# Minibinder mutations at the surface of DinB

The binder covers a mostly helical surface of the damage-inducible protein DinB from Ignavibacteriota, formed by helices near both ends of the target chain and bordered by loops and a short strand. The sequence used may be just one domain of the protein.

Target: MDRTLSVNQLINIRKSILEAISNLSDDDLLKIPNGFKNNTLWNLGHIIAVQQSLHYMLSGLEMQISKDFLKSFRKGSSPNEWGEIPNIAEVKKLFIELPEILLNDINSNKFIKYRPYKSETNLIISNIDEALLFNLFHEGIHCGIILSQIKFLD

Starting binder: SSLSLEEIAFFIAAFFQSLLSGSKKSSKDAFAGLSDEERKELEKILLEYFEEEGGSPEAFEELKKLFS

This is the structural model for those sequences.
Amino acid sequence: MDRTLSVNQLINIRKSILEAISNLSDDDLLKIPNGFKNNTLWNLGHIIAVQQSLHYMLSGLEMQISKDFLKSFRKGSSPNEWGEIPNIAEVKKLFIELPEILLNDINSNKFIKYRPYKSETNLIISNIDEALLFNLFHEGIHCGIILSQIKFLD
Amino acid sequence: SSLSLEEIAFFIAAFFQSLLSGSKKSSKDAFAGLSDEERKELEKILLEYFEEEGGSPEAFEELKKLFS
């Protein structure tokens, strides 16, 4: 199995998302469009938080996001509950940097053990290769949500 | 029964690779090899995740245009 192909696909998805939001103002990123439960910034952070959880936390490795970042963006959180607005520049920076770090860590064979995880659709993820595949699916869903949120800003 | 994790991830990755190419026709073709039953199963899985992750039903209908 070619793990590098999976990570390069992830990098391409992240670049596509950044291009799609490149003309949004900070206010656009923070607006919750009618019919949505969250905003574009939340989706960017959520993509980061879930990728770090699936690949690093479940591998017993230290995540490269803070506990406060995780609290702001984990499943079940909401922009309506933010006491302090997350740093937008930091979210965008991590969004582009963390997949490159993942590529380096994959190539360095850092992913040895894995804590099995059961997804919402009852898929069991038991190793880094399955986590790489599931994360592509998850980031694709949130890419679709972001593209739809952009359309509904008007 | 049904689609495995690997099959779901493959078709979603193919869909986004097609979307990254900038061709709406290529995006629709990402699912061309699926039976009608498999397409419906994938669509149901995507809708369930889309709604759970905070997508609206209206937003999902817009995304569905890429499948058809």

All structures and outcomes here are computed, with the predicted interface judged in place of an experiment. Each candidate is made from the best design so far, called the template, and compared with it. The first template is the 68-residue starting binder, which the model cannot place reliably on the target.

## The loop between binder helices 3 and 4

S56T greatly improves predicted binding and becomes the template. The binder now has a defined pose, with the threonine just grazing target G35. So light a contact does not explain the gain, though the branched side chain may restrict the shape of the binder's loop.

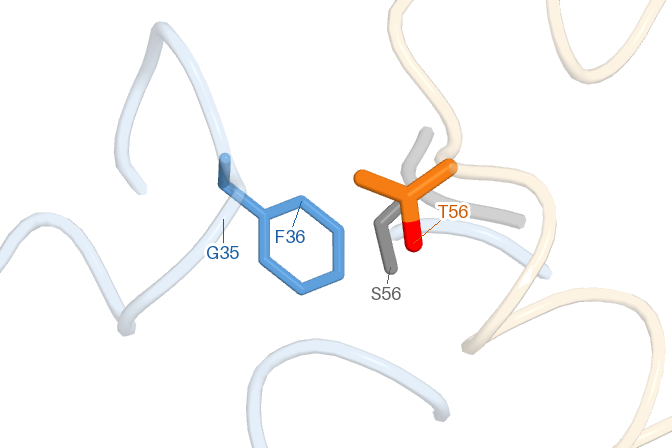
S56T near target G35 and F36, with the old side chain gray, the new one orange and target residues blue. Here and below, any dashes link polar atoms that lie close in one sampled model; the text goes by what most predictions agree on, which may be fewer bonds.

## Binder helix 1 and the neighboring contacts

A9V, in helix 1, underperforms in silico. Valine meets target L133 and F137 as alanine does, but binder L5 loses target L133 and binder F10 loses target L5 and S6. The extra bulk probably nudges the helix off its seat.

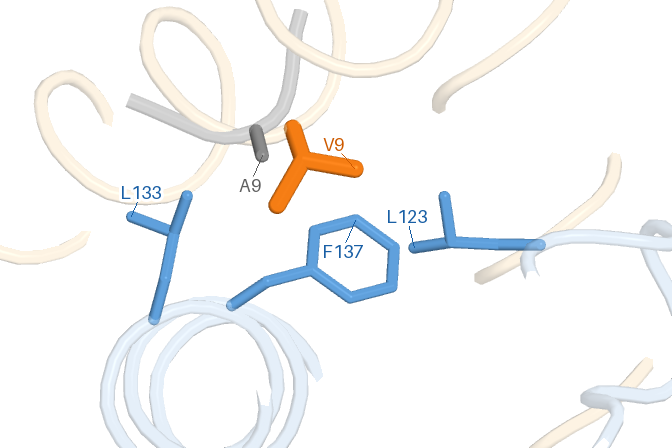
A9V beside target L123, L133 and F137, with the old binder overlaid on the new pose.

With A9K, the binder is far less likely to bind, by the model. No reliable pose remains. A long, charged side chain replaces a methyl group against hydrophobic target L133 and F137, and together with the valine result this suggests little spare room.

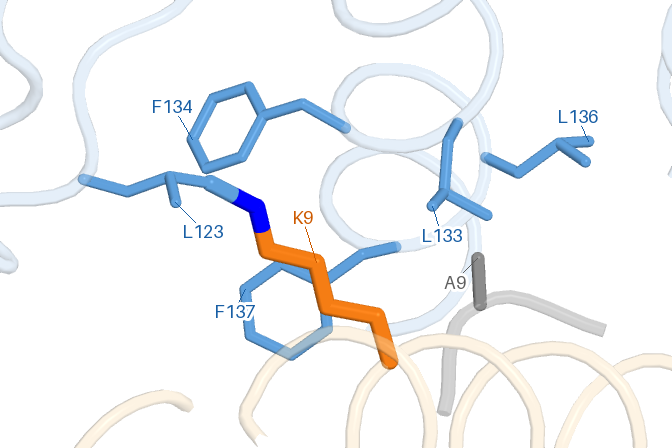
A9K among target L123, L133, F134, L136 and F137.

E6A, F16M and Q17H together are predicted to be severely damaging. The model can no longer place the binder. In the template, binder E6 rests on target M1 and L133, F16 covers target G140, I141, C143 and G144, and Q17 hydrogen-bonds to target Q9 and S16. Glycines leave a hollow on a helix that a flat ring can fill, but the loss cannot be pinned on F16M alone.

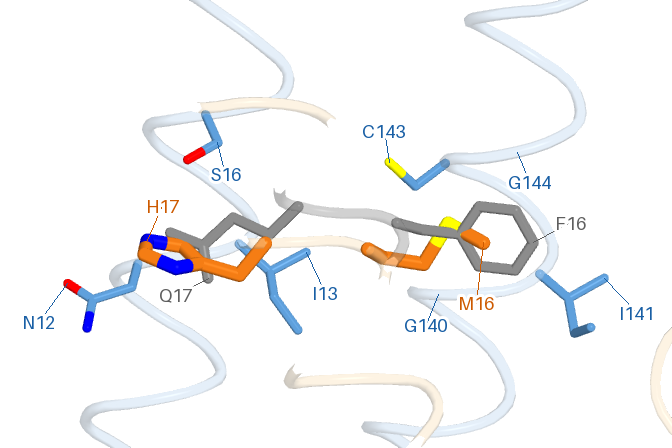
F16M and Q17H with target N12, I13, S16, G140, I141, C143 and G144.

Predicted binding is reduced by L5E with E52Q. Binder L5 packs against target L123 and L133, whereas glutamate only brushes L123, and binder F10 loses contacts too. In helix 3, Q52 replaces a like-charge approach to target E120 with a hydrogen bond but gives up the salt bridge to target K75. Placing a charge on a hydrophobic patch is one plausible cost.

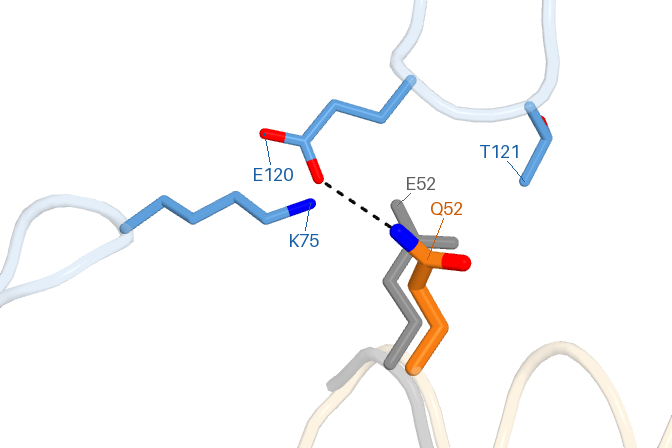
E52Q near target K75, E120 and T121.

The candidate with Q17N and G54A is predicted to bind far more weakly. Its pose is unresolved. The shorter asparagine may not reach target Q9 and S16 as glutamine does. Alternatively, the binder loop passing target F36 and I145 may need glycine's backbone freedom at position 54.

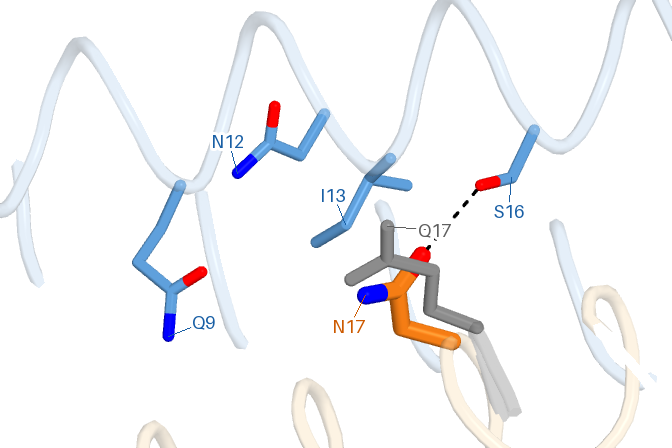
Q17N facing target Q9, N12, I13 and S16.

L5F with L20A outperforms the template by a wide margin in silico, and both mutations are carried forward. Binder F5 keeps target L123 and L133 and adds F134 and F137, extending into an aromatic patch. Further along helix 1, alanine gives up leucine's contacts with target I17, A20 and C143 and sits against S16 and L147. Binder Q17 loses its bond to target Q9 but gains I13, while binder E62 reaches target K151. Better filling at one end and less crowding at the other could both contribute.

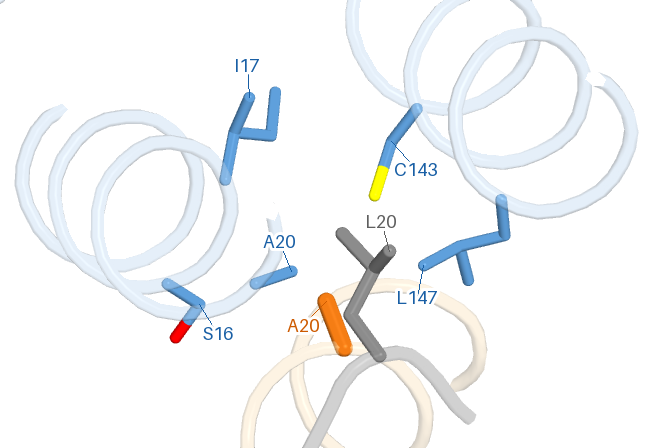
L20A beside target S16, I17, A20, C143 and L147.

A20L with Y49V sharply reduces predicted binding. Leucine regains its former contacts, while valine in helix 3 keeps target F137 and I141 but loses tyrosine's hydrogen bond to target T121. Binder T56 and E62 also lose contacts with the target. Bulk at position 20 may shift the binder, although the mutations are not separated here.

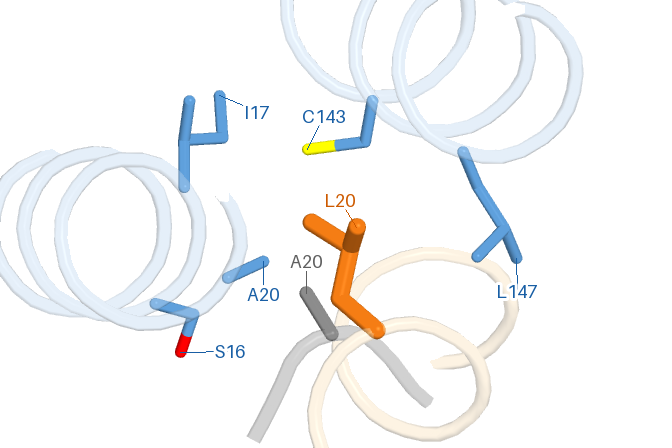
A20L against target S16, I17, A20, C143 and L147.

The model rates F10V, A20K and E62F together as much less likely to bind. The pose shifts, and neither V10 nor K20 holds a steady contact. That forfeits the F10 ring's packing on target L5, S6, L133 and L136, which bridges two target helices. In binder helix 4, F62 still touches target K151 but cannot form glutamate's salt bridge.

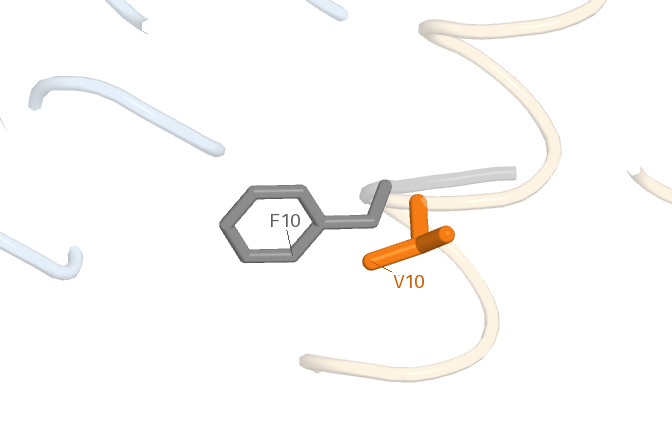
F10V with the old binder overlaid on the new pose and no target residue close enough to draw.

A20T with G54K underperforms badly in silico. Threonine adds target A20 to alanine's contacts, and lysine turns from target F36 and I145 to K37. New hydrogen bonds from binder Q17 and E53 to target Q9 and H46 do not compensate. Crowding at position 20, loss of the loop glycine or the pairing of positive charges could be responsible.

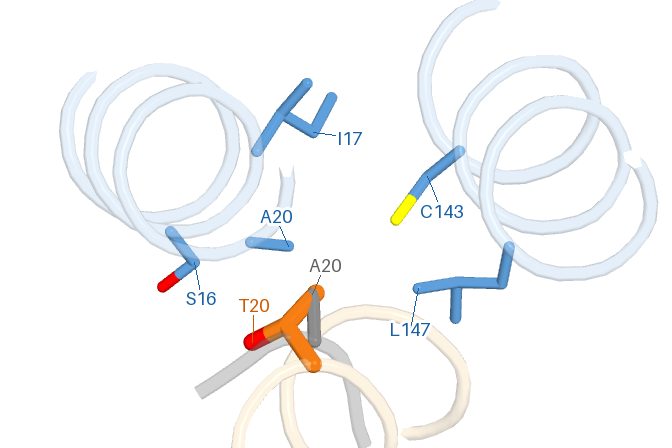
A20T near target S16, I17, A20, C143 and L147.

E6Q with I8M is predicted to be highly damaging. Glutamine keeps target L133 but loses M1. Methionine fails to hold isoleucine's contact with target F137, and binder I45 loses F137 as well, suggesting that the hydrophobic cluster around this ring loosens.

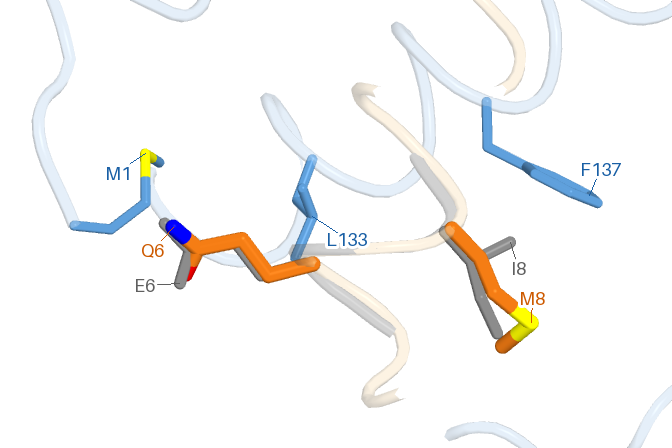
E6Q and I8M with target M1, L133 and F137.

Much weaker binding is predicted for I8P. Position 8 again loses target F137, this time along with binder A9 and I45. Proline lacks the backbone NH needed for helical hydrogen bonding, so it probably distorts helix 1 besides removing a contact.

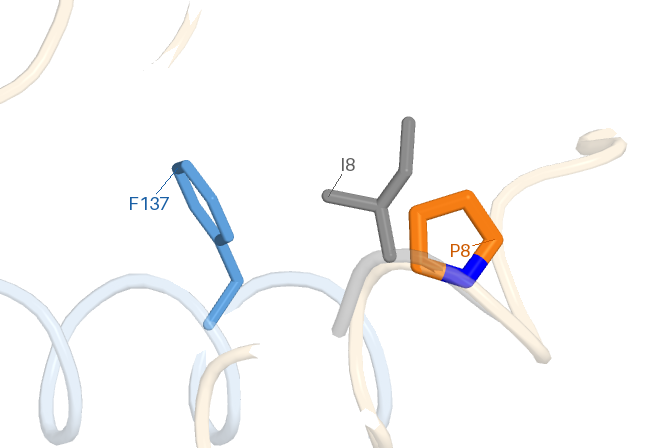
I8P near target F137.

## Binder helices 3 and 4 and the adjoining face of helix 1

Predicted binding falls steeply with F50K, E53K and E58S. Lysine 50 abandons phenylalanine's packing on target G144 and I145. Lysine 53 forms a salt bridge with target E120, but loses glutamate's bridge to target K75 and its hydrogen bonds to target H138 and H142. Serine 58 trades packing on target F152 for a bond to S148. The new polar contacts seem a poor exchange for those lost.

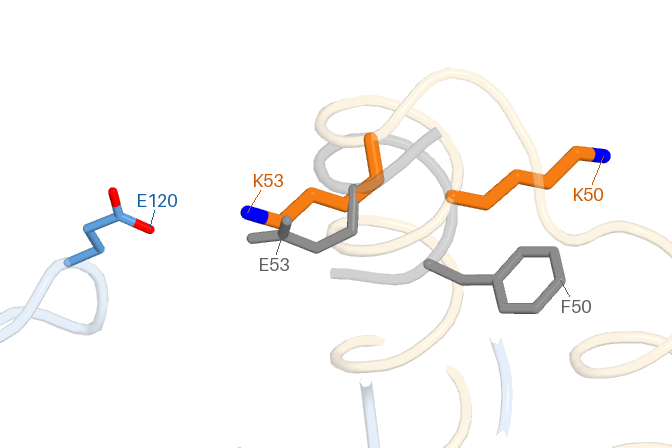
E53K and F50K with target E120, the old binder overlaid on the new pose.

I12T with Y49A is predicted to be advantageous, and the pair enters the template. Binder T12 keeps target F137 and G140 and adds I141. Alanine 49 still meets target F137 and I141, though the bond to T121 is gone. Binder A9 regains target L133, while T56 and E62 lose contacts. Smaller side chains may let the helices settle closer, but neither mutation can be credited alone.

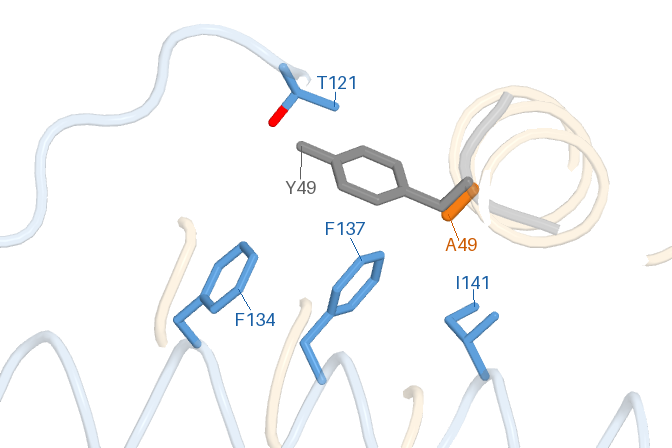
Y49A beside target T121, F134, F137 and I141.

The candidate carrying F11T, A14N and F60W is predicted to bind more tightly and becomes the template. Where binder A14 only skims target Q9, asparagine hydrogen-bonds to it. Binder A59 and L66 gain target F36 and K151, while A9 and A13 lose target F137 and Q9. The new bond is the most direct explanation, but positions 11 and 60, which have no steady target contact before or after, could act through the binder's fold.

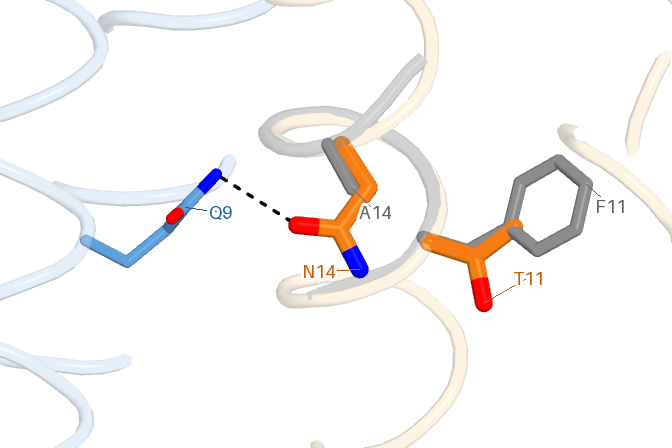
A14N and F11T with target Q9.

A13Y, L19I and G54L leave the binder far less likely to bind, by the model. Each adds contact: Y13 reaches beyond target L136 to Q9 and I13, I19 packs against target L147, and L54 against target F36 and I145. However, binder F10 loses target L5 and S6, and N14 loses its bond to target Q9. The added bulk appears to displace existing interactions.

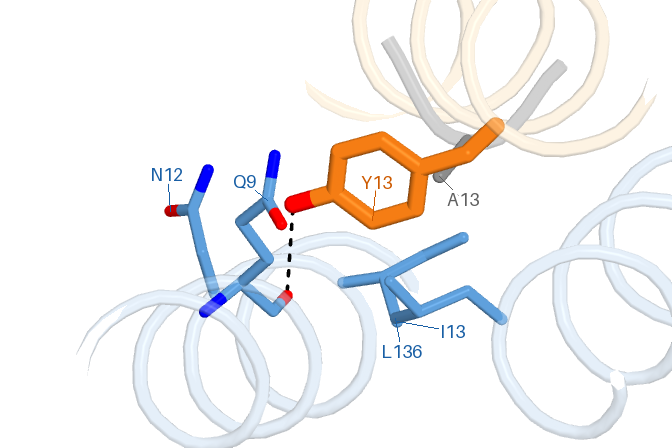
A13Y among target Q9, N12, I13 and L136.

I8V is predicted to be tolerated, with about the same result as the template, which stays in place. Valine preserves the packing on target F137. Unlike methionine and proline, it shares isoleucine's branching next to the backbone, which may be what suits this spot.

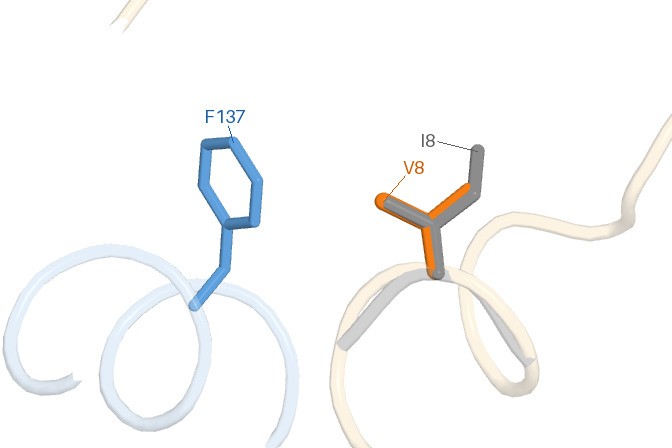
I8V against target F137.

F10N, A20W and L63Q together underperform heavily in silico. Asparagine touches only target M1 in place of the patch that F10 covers. Tryptophan spreads over target S16, I17, A20, C143, I146 and L147, while binder Q17 loses target I13. Glutamine 63 swaps packing on target G144 and L147 for hydrogen bonds to the G144 backbone and S148. Lost hydrophobic packing and crowding are both plausible causes.

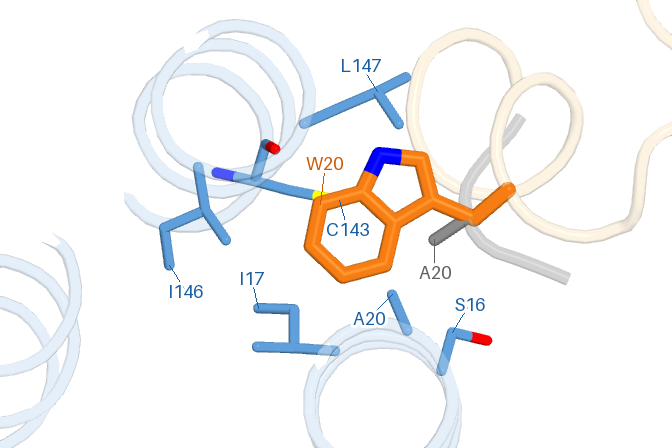
A20W with target S16, I17, A20, C143, I146 and L147.

Predicted binding is essentially unchanged by A49Y with E52A, so the template is retained. Tyrosine restores the hydrogen bond to target T121, and alanine removes the like charge near target E120 without making a contact of its own. Both look helpful, so the contacts do not explain the lack of gain.

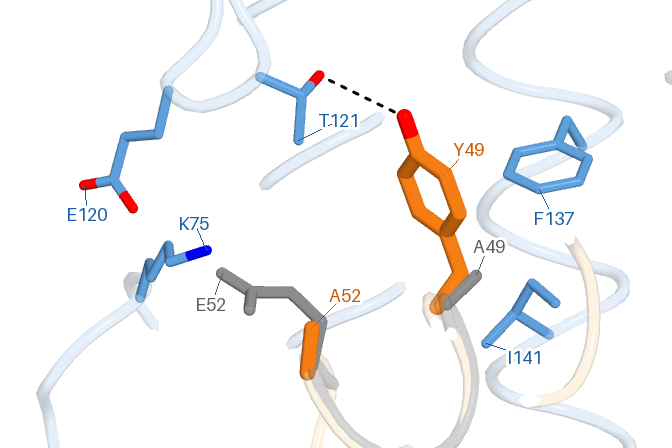
A49Y and E52A near target K75, E120, T121, F137 and I141.

## The whole interface

The best design overall carries L5F, F11T, I12T, A14N, L20A, Y49A, S56T and F60W. It far outperforms the start in silico and has a confidently predicted interface.

Final binder: SSLSFEEIAFTTANFFQSLASGSKKSSKDAFAGLSDEERKELEKILLEAFEEEGGTPEAWEELKKLFS

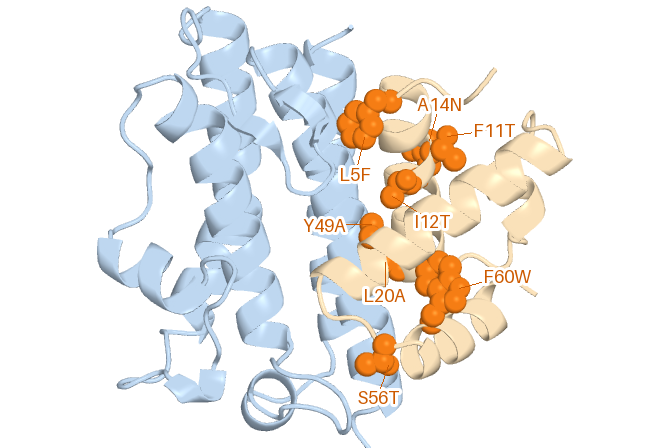
The final complex, with the target pale blue, the binder pale orange and side chains that differ from the start as orange spheres.

The predictions favor hydrophobic coverage of the target helix running from L133 to F152. Binder F5 and F10 supply rings around target L133, F16 and F50 cover the stretch around target G140 and G144, and L63 meets target L147. Position 8 suits isoleucine or valine against target F137.

Between these anchors, the model favors small residues: alanine at binder positions 9, 13 and 20, threonine at 12 and glycine at loop position 54. Position 49 accommodates alanine or tyrosine in the combinations tried. Threonine 56 is worth keeping, although it makes no steady contact in the final complex. Polar side chains belong opposite polar partners, with binder N14 at target Q9, Q17 at target S16 and E53 at target H142.

The predictions argue against charges on the hydrophobic patches, proline within helix 1, and enlarging the small residues merely to add contacts. Most of these preferences come from combined mutations, and only those at binder positions 8, 9 and 56 rest on single changes.